# Varying a nanobody against a Helicobacter outer membrane protein

A phenylalanine on a loop of this Helicobacter outer membrane protein marked the site, its ring nestled between the framework and CDR3 of a designed nanobody. Every structure and binding effect described here was computed, and none was measured.

The target: MIFYRKEATMNALKKLSFCALLSLGLFAQTAHAKHLKGTINYPDWLEINFFDEKNPPNQYVGSASISGKRNDFYANYIPYDDQLPPEQNAEKIALLRARINAYSTLESILLTKMHNRIVKVLQVKNNVISHLFGLVDFLTSKSILAKRFVDTTNHRVYVMVQFPFIQPEDLIAYFKAKRIDLSSASATHLSALLNKALFHL

The starting nanobody: EVQLVESGGGLVQPGRSLTLSCAASGFGFYLRNAGWYRQAPGKQRELVAAIILGQIYYADSVKGRFTISRDNAKNSIYLQMNSLRPEDTALYYCARILANIQGQDPVWGQGTQVTVSS

That phenylalanine was target F73. Elsewhere, the nanobody's CDR1 lay against target Y103 and F133, CDR2 covered target Y77 and I100, and CDR3 reached a target strand at S63. Numbering is sequential along each chain and follows no antibody scheme. Each trial mutated the parent, meaning the best nanobody up to that point.

## Trial 1: L98T and Q102F

L98 made a backbone hydrogen bond to target Y74, while Q102 only grazed target F50, S63 and R156. Together the mutations were expected to help greatly, and the variant became the parent.

T98 lost that bond, but F102 settled against target F50 and Y158 with a backbone hydrogen bond to R156. Binder I101 also paired backbones with target S63. Placing a ring among aromatic neighbors plausibly drove the gain, though this trial could not separate the mutations.

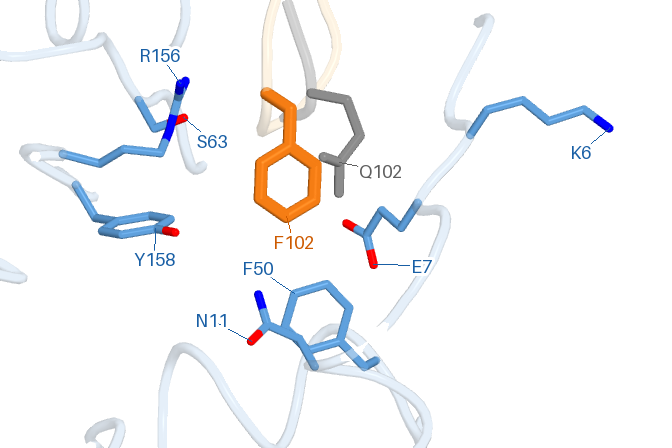
Q102F near target F50, R156 and Y158, with the old side chain gray, the new one orange and target residues blue. Throughout, dashed lines are the polar contacts of just the one model drawn; the text goes by what most predictions agree on, which may be fewer bonds.

## Trial 2: R32L and F102N

R32 hydrogen-bonded to target Y103 and formed a salt bridge with D137, while F102 lay against target F50 and Y158. Replacing both was expected to hurt badly. The pose shifted, L32 kept only nonpolar contacts, and N102 found no stable partner. Either loss could have mattered.

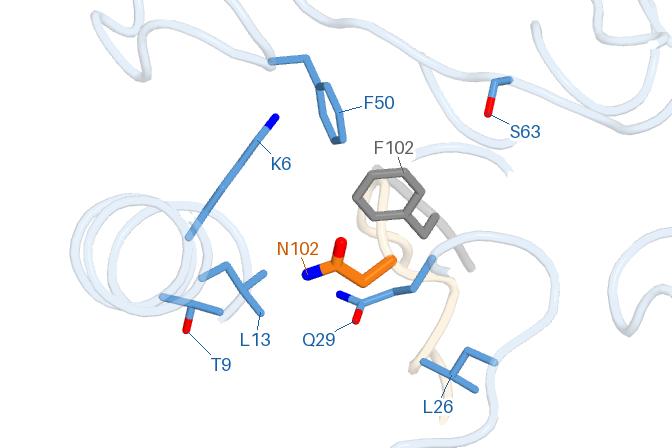
F102N with target Q29, F50 and S63.

## Trial 3: Y30N and R32Y

Y30 rested on target E107, L111 and F133, beside R32 on target Y103, F133 and D137. This pair was expected to hurt severely. The complex could not be modelled reliably, so contacts offered no explanation.

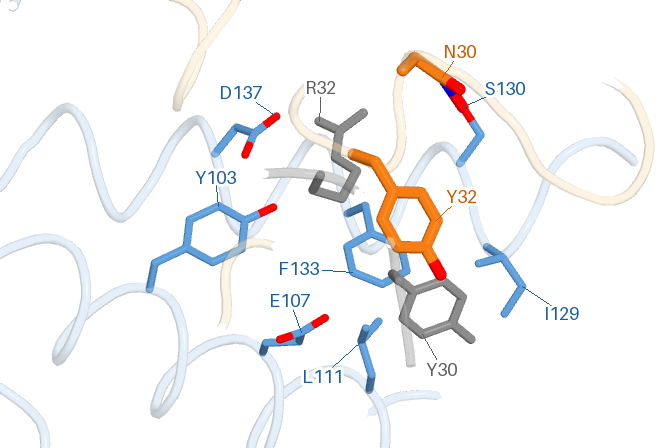
R32Y and Y30N with target Y103, L111, F133 and D137.

## Trial 4: G28L, L53F and G103E

G28 and G103 skimmed target T112 and R97, respectively, and L53 fitted against target R99, I100 and Y103. The combination was expected to hurt greatly. No dependable pose emerged. Each mutation added bulk, making crowding one possible cause.

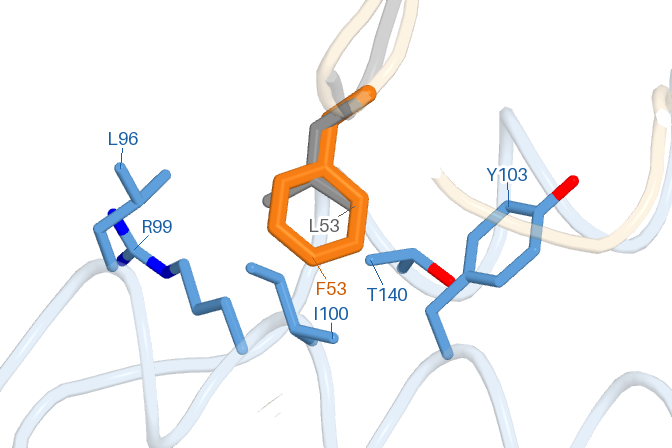
L53F, laid onto the parent's pose, with target R99, I100 and Y103.

## Trial 5: F102S

F102 held its ring against target F50 and Y158. Serine in its place was expected to hurt. The pose moved, and S102 made only glancing contacts. As a lone mutation, it suggested that the ring itself was valuable.

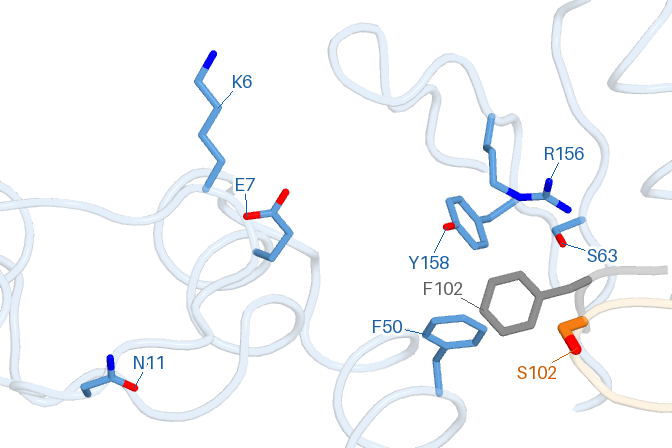
F102S with target F50, R156 and Y158.

## Trial 6: Y57T

Y57, in CDR2, leaned on target Y77. The mutation was expected to make little difference, and the parent stayed. In a shifted pose, T57 hardly reached target Y77, suggesting that this aromatic contact was dispensable.

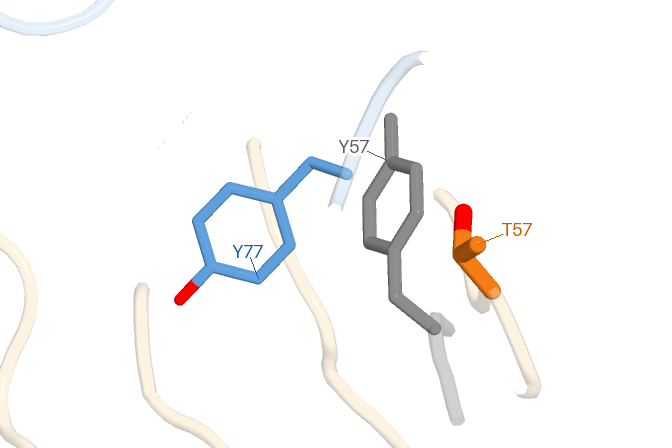
Y57T beside target Y77.

## Trial 7: N100T

N100, in CDR3, brushed target Y4 and N101. Threonine was expected to help and was carried forward. T100 also touched the target only lightly, but binder F102 gained packing against target R156. The branched side chain may have helped indirectly by steadying the loop.

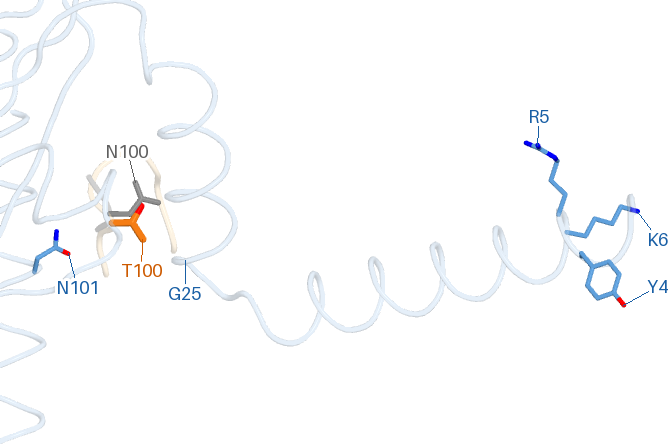
N100T with target Y4, G25 and N101.

## Trial 8: R32Q, Q104E and P106L

R32 bonded to target Y103 and D137, Q104 lay on target F73 and Y74, and P106 also met F73. The set was expected to help, and all three mutations entered the parent.

Q32 gave up those polar bonds but stayed against target Y103 and F133. E104 and L106 kept the aromatic contacts, and E104 added a salt bridge to target R97. That charge pair was a likely contributor, although it was not isolated.

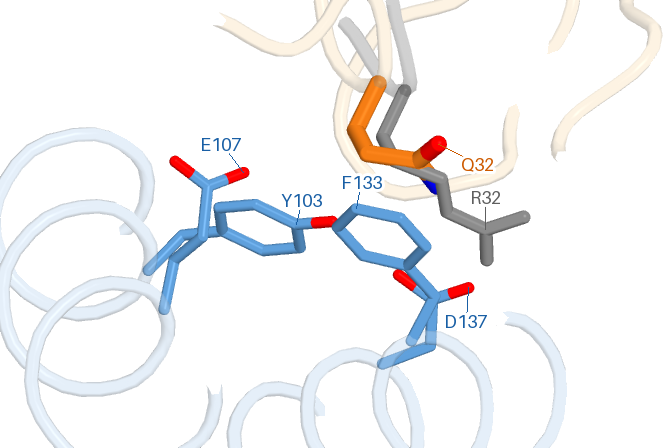
R32Q with target Y103, F133 and D137.

## Trial 9: I97T, A99E and L106I

I97 and L106 both touched target F73, and A99 sat against target R97 and I100. These changes were expected to hurt substantially. E99 bonded to target Y74 and R97, yet the pose shifted and binder I101 lost its backbone pairing with target S63. The new bonds may have come at the cost of CDR3's placement.

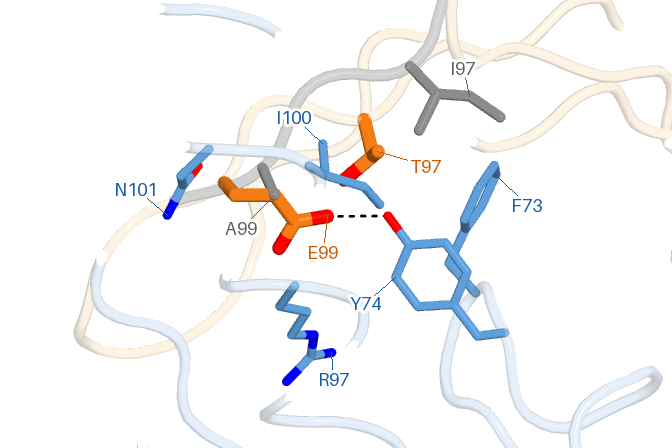
A99E and I97T with target F73, Y74, R97 and I100.

## Trial 10: N33Y and T98F

N33 lightly touched target Y103, as T98 did target I100 and S104. Installing two rings was expected to hurt badly. Y33 reached target I100 and Y103, but F98 made no lasting contact and binder I101 lost target Y158. The added bulk perhaps displaced nearby loops.

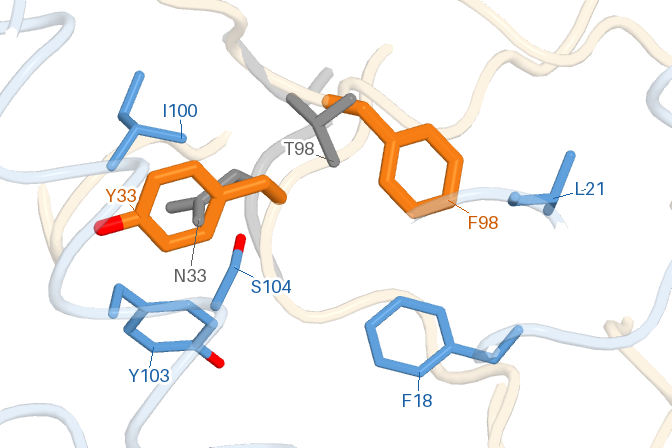
T98F and N33Y with target I100, Y103 and S104.

## Trial 11: I97Y

I97 sat against target F73 at the base of CDR3. Tyrosine there was expected to hurt. Y97 kept that contact and hydrogen-bonded to target Y77, but the pose moved, suggesting that the larger side chain did not fit the parent's arrangement.

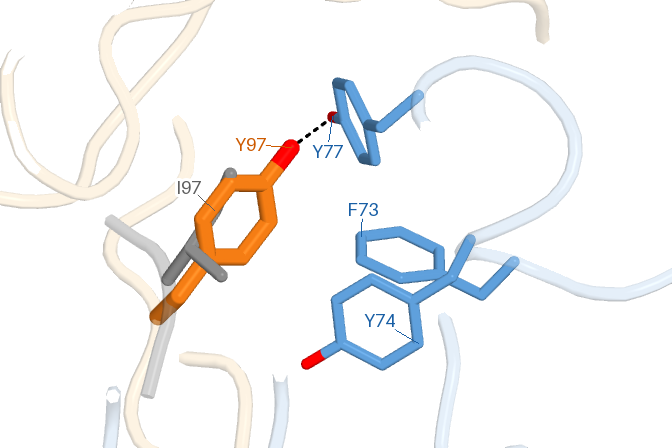
I97Y with target F73, Y74 and Y77.

## Trial 12: Y30F and E104M

Y30 contacted target E107, L111 and F133, while E104 paired with target R97 beside F73 and Y74. The double mutation was expected to hurt. F30 retained its neighbors, whereas M104 traded the salt bridge and target F73 for nonpolar contacts along the helix. The lost charge seemed the likelier cause.

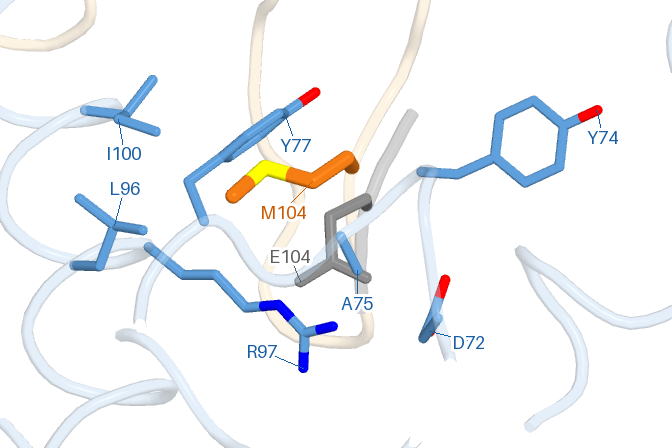
E104M with target Y74, L96, R97 and I100.

## Trial 13: N33I, A99Y and F102E

N33 grazed target Y103, A99 met target R97 and I100, and F102 nestled among target H32, L36, F50, R156 and Y158. Changing all three was expected to hurt greatly. I33 and Y99 found contacts in a shifted pose, but E102 held none and the backbone pairing with target S63 disappeared. A carboxylate probably suited the ring's largely nonpolar niche poorly.

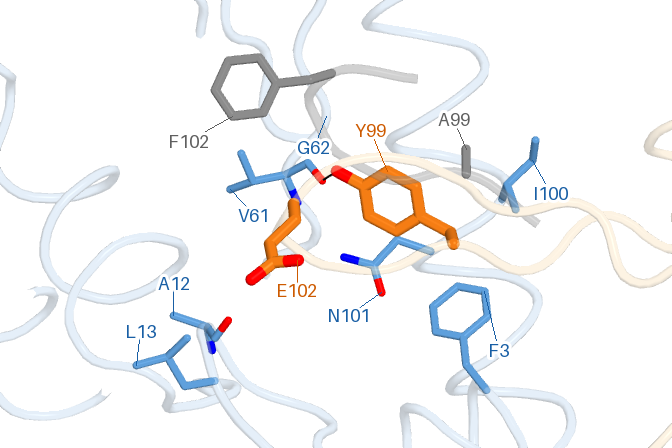
F102E and A99Y, with the parent laid onto the new pose, near target V61, G62, I100 and N101.

## Trial 14: G28H

G28, in CDR1, only just reached target F18. Histidine was expected to neither help nor hurt, and it was not kept. H28 met target T112 while binder F27 let go of it and other nearby contacts lapsed, apparently an even trade.

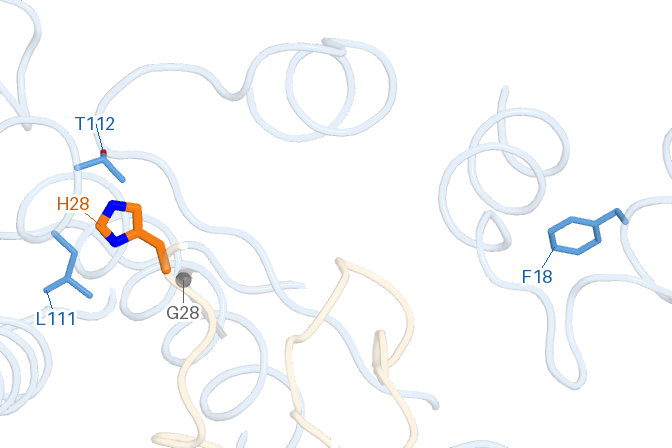
G28H with target F18, L111 and T112.

## Trial 15: Y30F and G103A

Y30 lay across target E107, L111 and F133, and G103 brushed target R97. Binding was expected to stay about the same, so the parent remained. Both replacements preserved those contacts. The tyrosine hydroxyl thus looked unnecessary, pointing to E104M as the problem in trial 12.

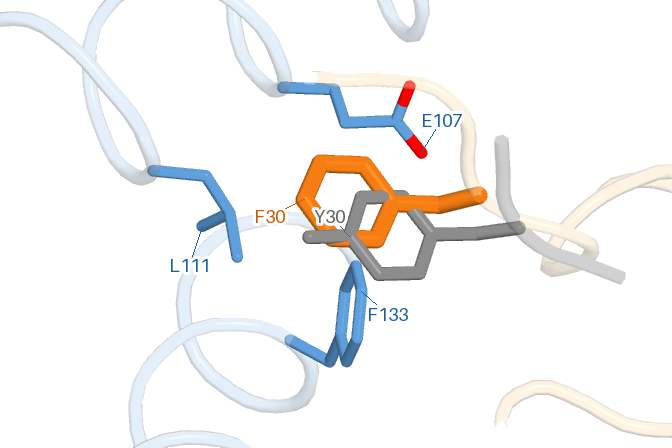
Y30F with target E107, L111 and F133.

## Trial 16: I52E, L53M and Y57F

I52 sat among target Y74, Y77 and I100, L53 lined the target helix from L96 to Y103, and Y57 touched target Y77. This reworking of CDR2 was expected to hurt severely. No trustworthy pose resulted, but putting a charge into I52's hydrophobic surroundings was a reasonable suspect.

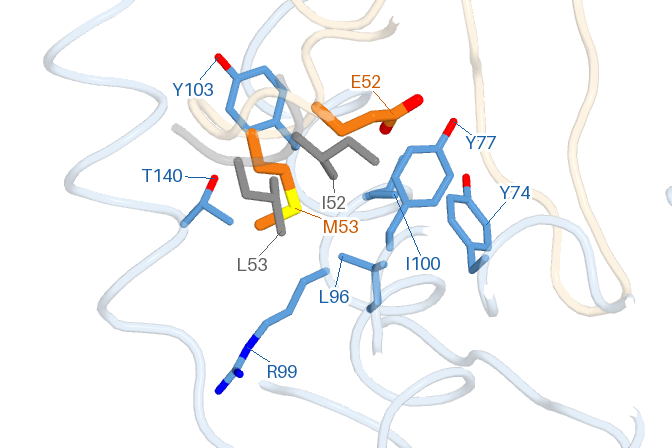
L53M and I52E with target Y74, Y77, I100 and Y103.

## Trial 17: Y57F, R96S and L106V

Y57 rested on target Y77, R96 skimmed target E107, and L106 met target F73. Jointly, the mutations were expected to hurt. F57 and V106 kept their partners, but S96 had none, and binder F27, Y30 and N72 lost contacts. R96 may have supported that side of the interface.

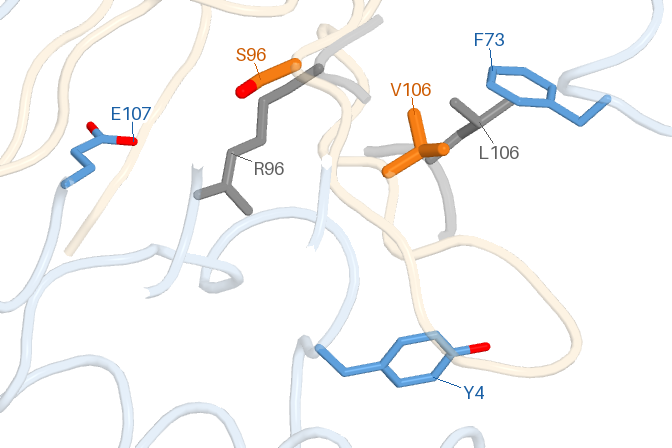
L106V and R96S with target Y4, F73 and E107.

## Trial 18: L53R and I101L

L53 lay along target L96, R99, I100 and Y103, while I101 fitted against target Q29, F50, V61 and Y158. The pair was expected to hurt considerably. R53 brought its positive charge close to target R99. L101 kept the backbone pairing, but both it and binder F102 lost target Y158. Repulsion and poorer fit could each have contributed.

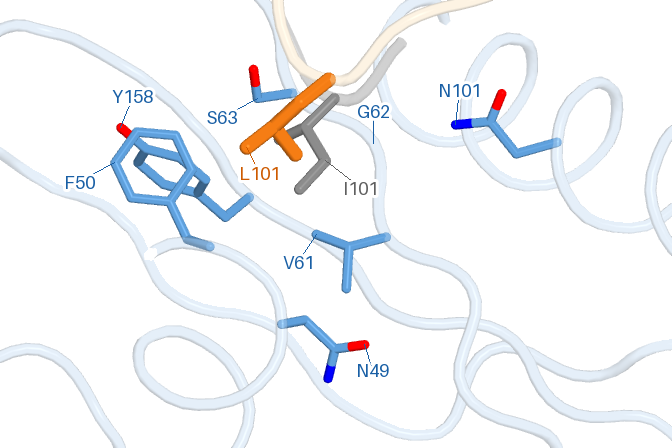
I101L with target F50, V61, S63 and Y158.

## R32Q, L98T, N100T, Q102F, Q104E and P106L together

The best design was the trial 8 variant. Its six mutations were expected to help greatly relative to the start, and its interface was predicted with confidence.

Its sequence: EVQLVESGGGLVQPGRSLTLSCAASGFGFYLQNAGWYRQAPGKQRELVAAIILGQIYYADSVKGRFTISRDNAKNSIYLQMNSLRPEDTALYYCARITATIFGEDLVWGQGTQVTVSS

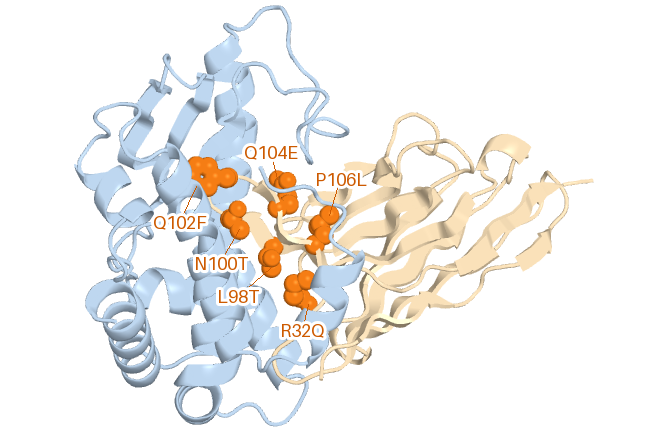
The whole final complex, with the target pale blue, the binder pale orange and side chains that differ from the start as orange spheres.

## What this target wants from a binder

The predictions favored an aromatic ring at binder position 102, against target F50 and Y158, with I101 beside it pairing backbones with target S63. They preferred threonine to asparagine at binder position 100 and, less directly, an acid at 104 facing target R97.

Aliphatic side chains carried much of the remaining interface: binder I52 and L53 on the helix around target I100, and binder I97 and L106 around target F73. A ring at binder position 30 covered target L111 and F133 with or without its hydroxyl, while positions 28 and 57 each tolerated a substitution.

The predictions disfavored polar replacements at binder position 102 and tyrosine at 97. Variants with charges at 52, 53 or 99, or rings at 33, 98 or 99, also fared poorly, though always alongside other mutations. New contacts tended not to pay when they disturbed CDR3's fit against the target's strands.